# A helical minibinder on the surface of a Lactobacillaceae dUTP diphosphatase

The surface covered by this binder had two chemical characters. On one side, arginines and a lysine from a short helix and nearby loops formed a basic patch. On the other, valines and a proline from strands and a loop made a nonpolar shelf, with an asparagine and an aspartate nearby. This surface belonged to a dUTP diphosphatase from Lactobacillaceae, an enzyme that hydrolyses dUTP and so helps keep uracil out of DNA.

Target sequence: MERHFEPIAGYTGPMPQRATAYSAGYDIAAAGTVVIKPGKIVLIPTGIKAKLGPYEYLELVSRSSLPRKRHLVMPNSIGIIDSDYHPHEIMGQFWNIGQVPAVINAGDRIMQGIFRSYLLTDDDTATGARSGGFGSTGGN

Starting minibinder, 67 residues: GKTLEEVIEELSALMAITLEILRKIAAEDAPDEGYSPKEEEERYQNRAKALKKYIRELLEEWIAANQ

Predicted complex (target, then binder):
């Protein structure tokens, strides 16, 4: 089973690491400095991509300090990175619910990724291939 | 509508409040992240620079809309 993070071309910032031996998540940093206007939702590039095994996903959750200290929340609750998302760059989706601009530096740890496995229903029928990047899973 | 003086006053207040928040964040982050005092100041100054650019852009947008 091959499971790892890779930098996108040209990225030289920090790679995801766990903070301690018992941490569930890998810390994921912003690739660049960004100012998030009050009330706006942005996609923050991370400079990394992830390789996953089958029936695995990478669960993206914000760091606990972001909503309290910076008034930044993930509007999608969590990010779900499917195994076939590779080789697309992982993006952090954040909403500034505060009244002032939020400023994120390059290298700020904005979220953590937890490798998870998942189960299927016994009548599952999905067979299609991924056709695009962030937010794409095929048409209706 | 607002005068230029009123907009400058509002943007100056926004910048002052936000810089205070950025300074507090830098101080709280330093022990949690293990930053040296030099690293903390550099990170604060980078955020302050980005904020000043954002405030300048807001003023420029207002001027263009109210010329």
């Amino acid at each position: 089973m091959e499971r790892h993070f890779e930098p996108i071309a040209g990225y030289t910032g920090p790679m995801p690491q766990r903070a301690t031996a018992y941490s569930a998540g890998y810390d994921i940093a912003a690739a660049g400095t960004v100012v998030i206007k009050p009330g706006k939702i942005v996609l923050i590039p991370t400079g990394i991509k992830a390789k996953l095994g089958p029936y695995e996903y990478l669960e993206l959750v914000s760091r606990s300090s972001l909503p309290r200290k910076r008034h930044l929340v993930m509007p999608n609750s969590i990010g779900i990175i499917d195994s076939d998302y590779h080789p697309h760059e992982i993006m952090g989706q954040f909403w500034n619910i505060g009244q002032v601009p939020a400023v994120i530096n390059a290298g700020d740890r904005i979220m953590q990724g937890i490798f998870r496995s998942y189960l299927l229903t016994d009548d599952d029928t999905a067979t299609g291939a991924r056709s695009g990047g962030f937010g794409s899973t095929g048409g209706n | 509508g607002k005068t230029l003086e009123e907009v400058i006053e509002e943007l100056s207040a926004l910048m002052a409040i936000t810089l205070e928040i950025l300074r507090k964040i830098a101080a709280e982050d330093a022990p949690d992240e293990g930053y040296s005092p030099k690293e903390e100041e550099e990170r604060y100054q980078n955020r302050a620079k980005a904020l000043k650019k954002y405030i300048r852009e807001l003023l420029e947008e207002w001027i263009a809309a109210n010329q």

In the starting model, the binder's first helix set Asp29, Asp32 and Glu33 against the basic patch, rested Ile25 on target Arg70, and laid Leu14 and Leu22 on the shelf. Its second helix added Leu51 and Tyr54 to the shelf, while Arg43 and Arg47 paired with target Asp108.

All structures and outcomes described here were predicted by computation, and none was measured in an experiment. Each round made substitutions in the parent sequence, meaning the best design up to that point, and was judged against it.

## The basic patch and the target's Asn105–Asp108 loop

Round 1 combined D29G+A50R, and the predicted effect was strongly negative. Binder Asp29 had formed salt bridges with target Lys69 and Arg70, while Ala50 had only grazed target Thr33, Val35 and Val103. The variant could not be placed reliably on the target. Glycine removed a complementary charge and may have loosened the helix, and arginine may have crowded the shelf, but the two effects could not be separated.

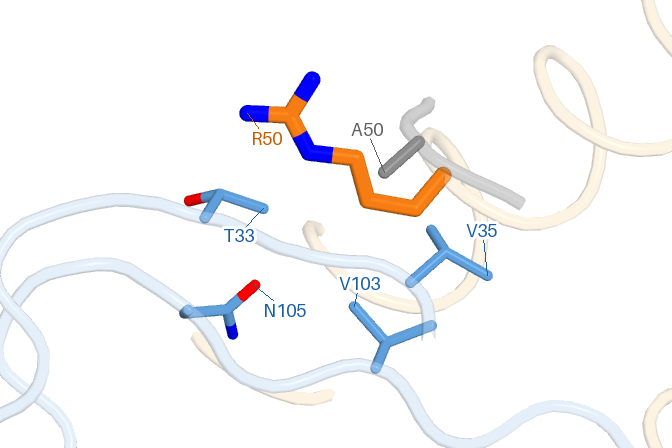
A50R near target Thr33, Val35, Val103 and Asn105, with the old side chain in gray, the new one in orange and target residues in blue. In every panel, a dashed line is a polar contact in that particular model; the text counts only contacts that most of the models share.

In round 2, E33D had a negative predicted effect. Binder Glu33 had paired with target Arg63 and Arg109, and the variant gave no dependable binding geometry to compare. Aspartate kept the charge but was shorter by a methylene group, which suggested that the exact placement of the carboxylate mattered, or that glutamate's greater preference for helices did.

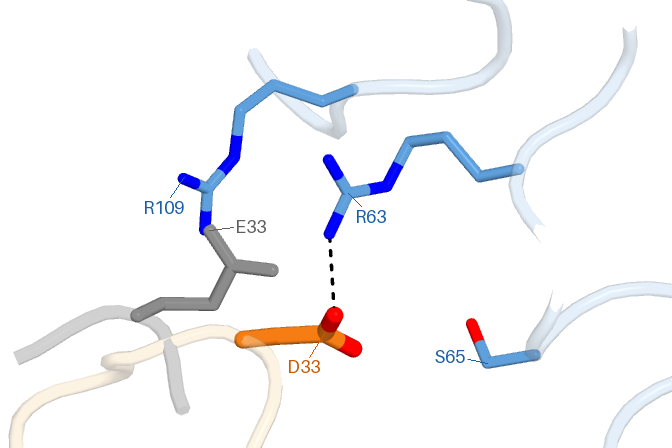
E33D beside target Arg63, Ser65 and Arg109.

R43Q+Y54I, in round 3, was predicted to have a large negative effect. Binder Arg43 had lain against target Asn105, made a backbone hydrogen bond with it and formed a salt bridge with Asp108. Binder Tyr54 had covered target Val35, Lys37 and Pro101. With a charge and an aromatic ring removed together, no convincing complex emerged, and this round alone could not apportion the loss.

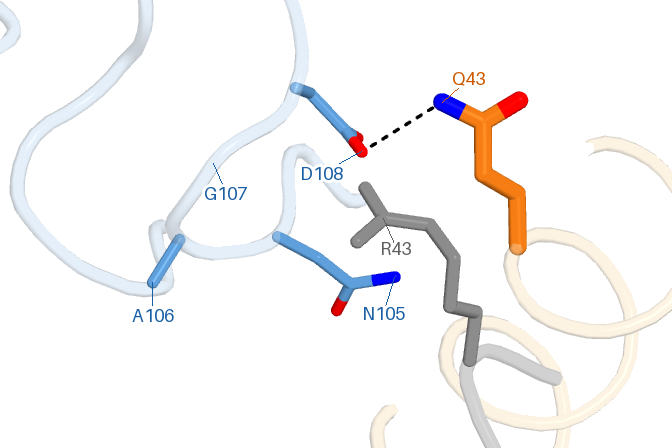
R43Q with the target loop from Asn105 to Asp108.

Round 4 tried N46T, whose predicted effect was neutral. Binder Asn46 had brushed target Asn105, and threonine made similarly faint contact with Thr33 and Asn105. Binder Arg47 gained a hydrogen bond to target Asn105, but the design fared about the same, so the substitution was not kept.

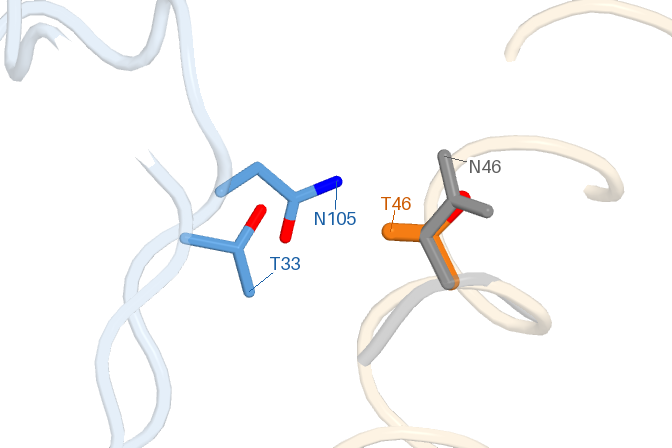
N46T next to target Thr33 and Asn105.

For E28Y in round 5, the prediction was negative. Binder Glu28 had only skimmed target Lys69, and the variant's placement was uncertain, so direct contacts did not explain the result. Charges attract over a distance, however, and an acid near the basic patch may have helped in a way that a bulky, neutral ring could not.

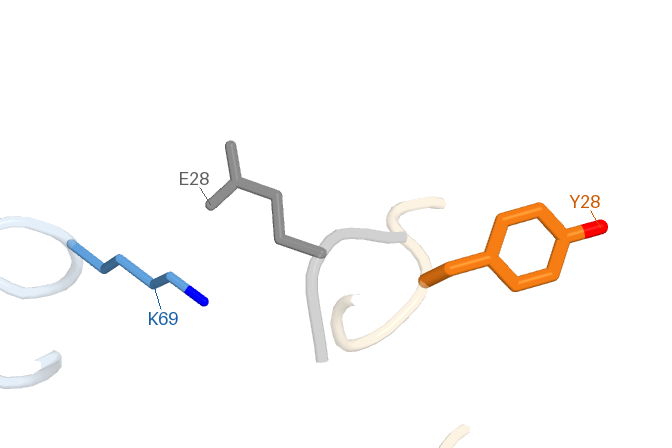
E28Y near target Lys69, with the variant laid onto the earlier design's pose.

Round 6 made the single substitution R43K, with a strongly negative predicted effect. No trustworthy arrangement replaced the one in which binder Arg43 had engaged target Asn105 and Asp108. Lysine preserved the positive charge, so charge alone appeared insufficient. Arginine's longer reach and flat guanidinium group, which can donate hydrogen bonds in several directions, probably suited this loop better.

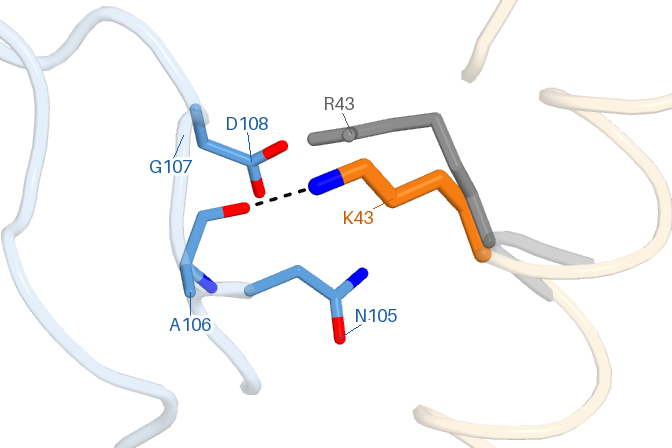
R43K alongside target Asn105, Ala106, Gly107 and Asp108.

The predicted effect of E33Q+Y54Q in round 7 was also strongly negative, and the binder's position was left unresolved. Glutamine at 33 resembled glutamate in shape but could not form salt bridges with target Arg63 and Arg109. At 54, it offered a flexible polar amide where a ring had lain over target Val35, Lys37 and Pro101. Either change, or both, could have been responsible.

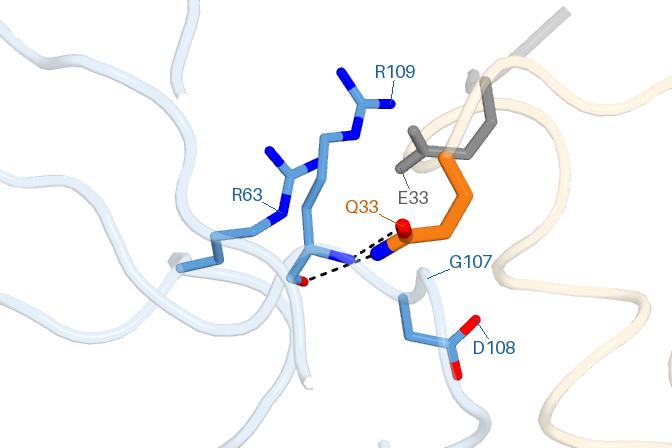
E33Q among target Arg63, Gly107, Asp108 and Arg109.

Round 8 introduced R43P and gave a large negative predicted effect, again without a credible model of the complex. Proline could not reproduce the salt bridge to target Asp108. It also lacks the backbone amide hydrogen used in helical hydrogen bonding, so it may have distorted the binder's second helix. The starting design remained the parent sequence.

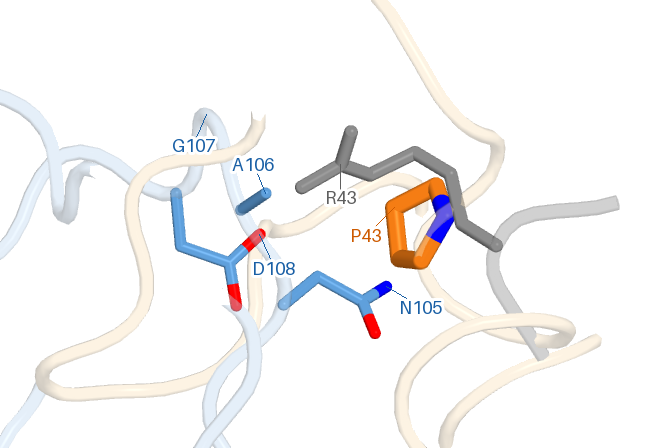
R43P by target Asn105 through Asp108, with the variant superimposed on the earlier design's pose.

## The nonpolar shelf and its surroundings

In round 9, I17E+P31E had a positive predicted effect. Binder Ile17 had scarcely reached target Val100, whereas Glu17 settled against it, a reminder that glutamate has a nonpolar stem beneath its charge. Position 31 made no lasting target contact as either residue. Elsewhere, binder Ile21 met target Val100, Ile25 extended onto target Lys69, and Glu28 formed a salt bridge with target Arg68. Target Asn105 lost its backbone hydrogen bond with binder Arg43 and its packing with Arg47.

The added negative charge may have complemented the basic patch, and replacing proline may have let the first helix sit differently. Neither substitution was tested alone, and both were carried forward in the new parent sequence.

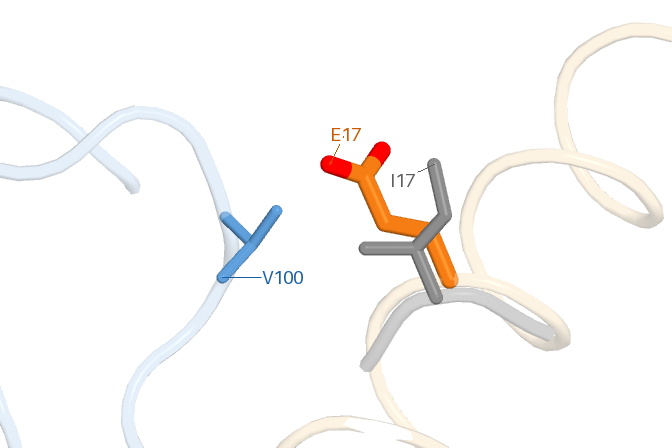
I17E against target Val100.

Y54F, in round 10, left the prediction essentially unchanged. Phenylalanine covered target Val35, Lys37 and Pro101 as tyrosine had, and binder Thr18 picked up contact with Pro101. The hydroxyl group therefore seemed dispensable. With no clear gain, the parent sequence kept Tyr54.

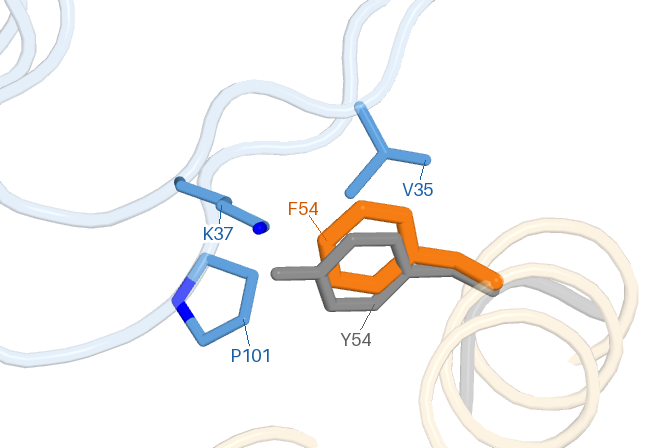
Y54F over target Val35, Lys37 and Pro101.

Round 11 paired M15E+N46T, and the predicted effect was neutral. Binder position 15 had no persistent contact with the target before or after. Thr46 rested on target Asn105 more fully than asparagine had, yet the closer fit brought the pair no evident advantage, and neither substitution was retained.

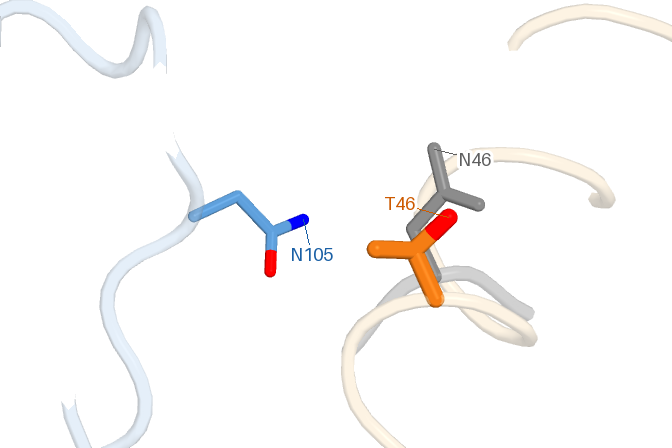
N46T beside target Asn105.

Round 12 tested Y54I alone, and its predicted effect was strongly negative. Without the ring over target Val35, Lys37 and Pro101, the binder had no well-defined placement. Since phenylalanine had been tolerated, the likely requirement was a broad aromatic face, which the shorter, branched isoleucine could not supply despite being hydrophobic. This substitution might have been enough to account for round 3.

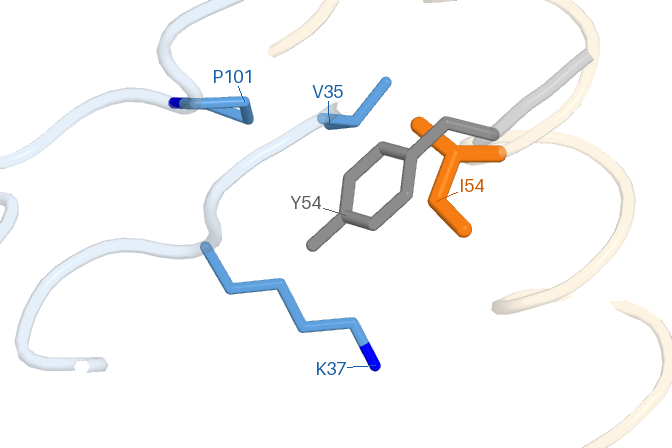
Y54I with target Val35, Lys37 and Pro101.

E9A made no appreciable predicted difference in round 13. Neither glutamate nor alanine at binder position 9 engaged the target consistently, and both residues suit helices, which probably explained the tolerance. The parent sequence stayed as it was.

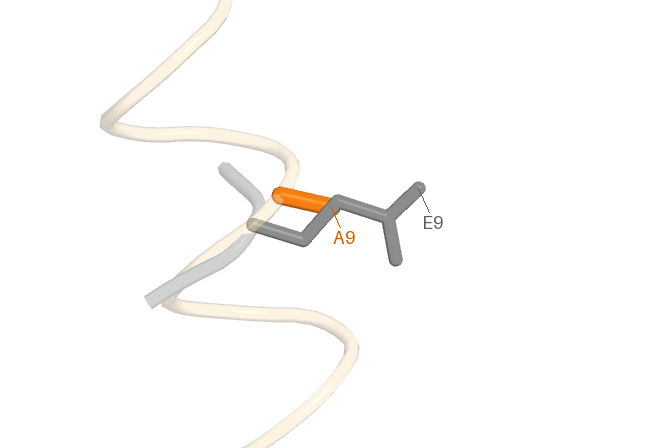
E9A on the binder, with no target residue close enough to be drawn.

With L14Y+E17D in round 14, the predicted effect was negative. Binder Leu14 had nestled against target Val100 and Pro101, and tyrosine exchanged that packing for a hydrogen bond to the backbone of target Gln99. Asp17 lost the contact that glutamate had made with Val100. Along the same helix, Ile21, Leu22 and Ile25 came away from target Val100, Val103 and Lys69, respectively.

On the second helix, binder Arg43, Ala50 and Tyr54 gained contact with target Asn105, Val35 and Pro38, in that order. The pair of substitutions seemed to have shifted the binder, costing more along the first helix than it recovered along the second.

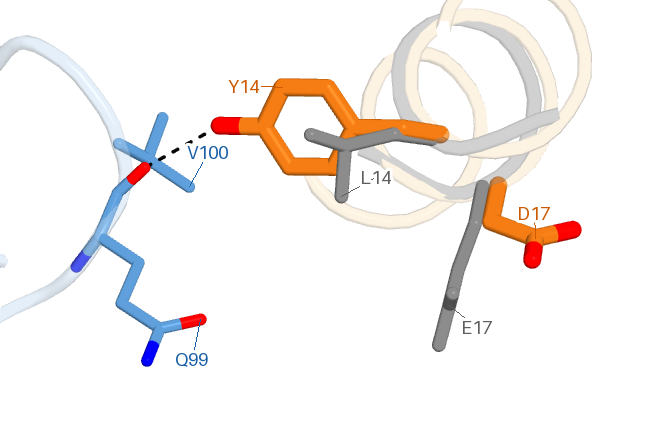
L14Y+E17D near target Gln99 and Val100, with the old binder laid onto the new pose.

## Around target Arg70 and Asp108

Round 15 brought E28R+Y35F and a strongly negative predicted effect. In the parent sequence, Glu28 had paired with target Arg68 and leaned on Lys69, while Tyr35, in the binder's loop, had made only glancing contact with target Arg109. The variant yielded no reliable complex. Reversing a charge beside the basic patch was the likelier cause on chemical grounds, although the loss of the tyrosine hydroxyl could not be excluded.

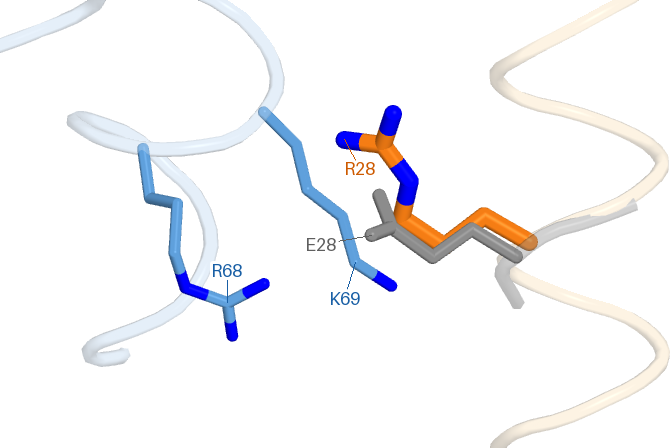
E28R facing target Arg68 and Lys69.

The predicted effect of R43I in round 16 was negative. The salt bridge from binder Arg43 to target Asp108 disappeared, and isoleucine made only marginal contact with target Asn105. Together with the lysine and proline results, this pointed to a specific preference for arginine. The penalty was smaller here, but the parent sequence had changed, so isoleucine could not be ranked directly against those replacements.

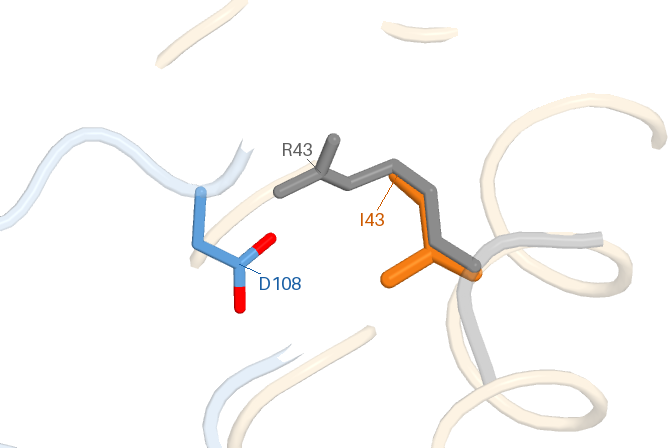
R43I opposite target Asp108.

In round 17, I25Y produced a negative predicted effect. Tyrosine kept isoleucine's packing against target Lys69 and Arg70 and added a hydrogen bond to the Lys69 backbone. Binder Arg43 and Arg47 also recovered their earlier contacts with target Asn105. However, binder Glu28 lost its salt bridge to target Arg68. The larger ring may have disturbed the fit at the basic patch by more than the new interactions could repay.

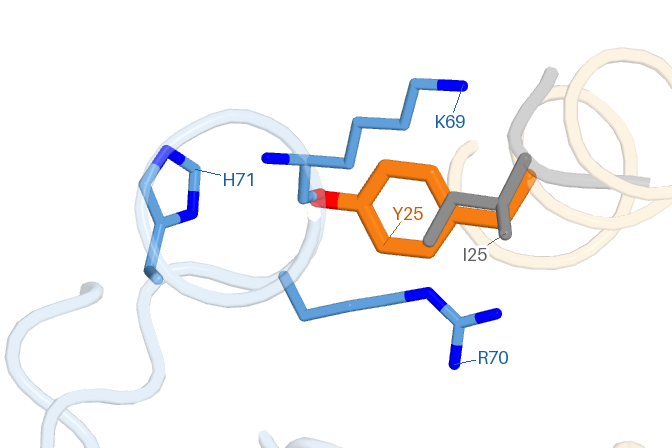
I25Y against target Lys69, Arg70 and His71.

Round 18 made R47A, and the predicted effect was strongly positive. Binder Arg47 had touched target Val103 and paired with Asp108, but it had also held a positive charge close to target Arg70. Alanine kept the Val103 contact and made a backbone hydrogen bond with target Asn105. Binder Arg43 regained its own backbone hydrogen bond there, and Asn46 formed hydrogen bonds with target Thr33 and Asn105, although Glu28 no longer leaned on target Lys69.

A plausible reading was that removing repulsion and bulk let the second helix settle against the loop, which outweighed the lost salt bridge. Ala47 joined Glu17 and Glu31 in the parent sequence.

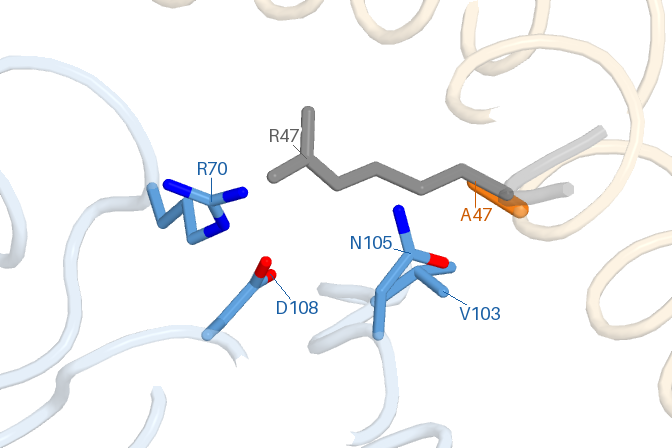
R47A among target Arg70, Val103, Asn105 and Asp108.

E33D+A50V, in round 19, had a large negative predicted effect. Binder Asp33 kept the salt bridges to target Arg63 and Arg109 and added packing against Arg109, so the shorter acid could still reach its partners. Val50 pressed on target Thr33 and Val103, which alanine had only grazed. Binder Glu28 regained contact with target Lys69, but Ala47 lost its backbone hydrogen bond with target Asn105.

Valine may have propped the second helix away from the loop. Because E33D had been unfavorable alone, however, the loss could not be assigned to A50V, and neither substitution was kept.

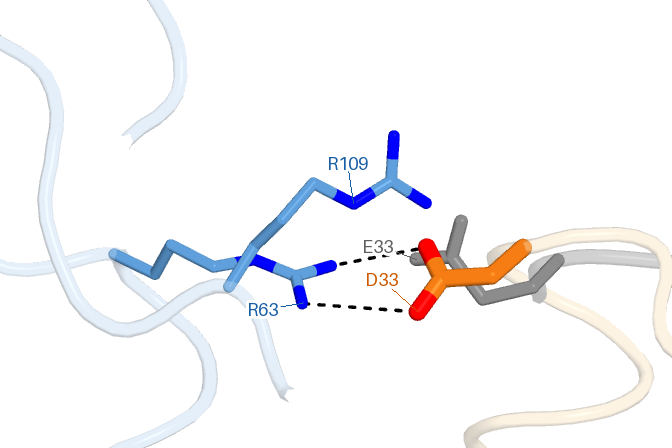
E33D with target Arg63 and Arg109.

## The whole interface

The best design overall came from round 18. It carried I17E+P31E+R47A, and the combined predicted effect relative to the start was strongly positive, with a confidently modelled interface.

Final sequence: GKTLEEVIEELSALMAETLEILRKIAAEDAEDEGYSPKEEEERYQNAAKALKKYIRELLEEWIAANQ

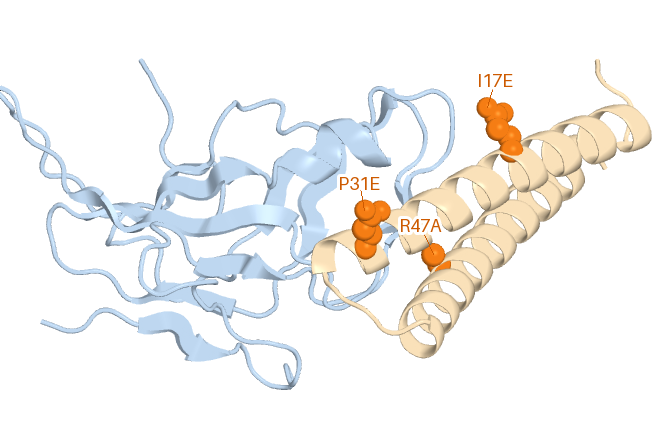
The final complex, with the target in pale blue, the binder in pale orange and the side chains changed by I17E+P31E+R47A as orange spheres.

At the target's basic patch, the predictions favored an acidic first helix: binder Glu28 facing Arg68, Asp29 facing Lys69 and Arg70, Asp32 facing Lys69, and Glu33 facing Arg63 and Arg109. Glutamate was preferred to aspartate at 33, and isoleucine to tyrosine at 25. Every variant that removed the charge at 28, 29 or 33 fared worse, though most carried another substitution. Glu17 and Glu31 were favored as a pair.

On the nonpolar shelf, the predictions called for an aromatic ring at binder position 54, either tyrosine or phenylalanine. Leucines at 14, 22 and 51 completed the cover over target Val100, Pro101 and Val103, although none was tested alone.

At the target's Asn105–Asp108 loop, the favored binder had arginine at 43, a hydrogen-bonding asparagine at 46 and a small, uncharged alanine at 47. Alanine also remained the safer choice at 50, where larger residues appeared only in unfavorable pairs. Above all, the predictions argued against replacing Arg43, giving up the ring at 54, or placing a long, positively charged side chain at 47 beside target Arg70.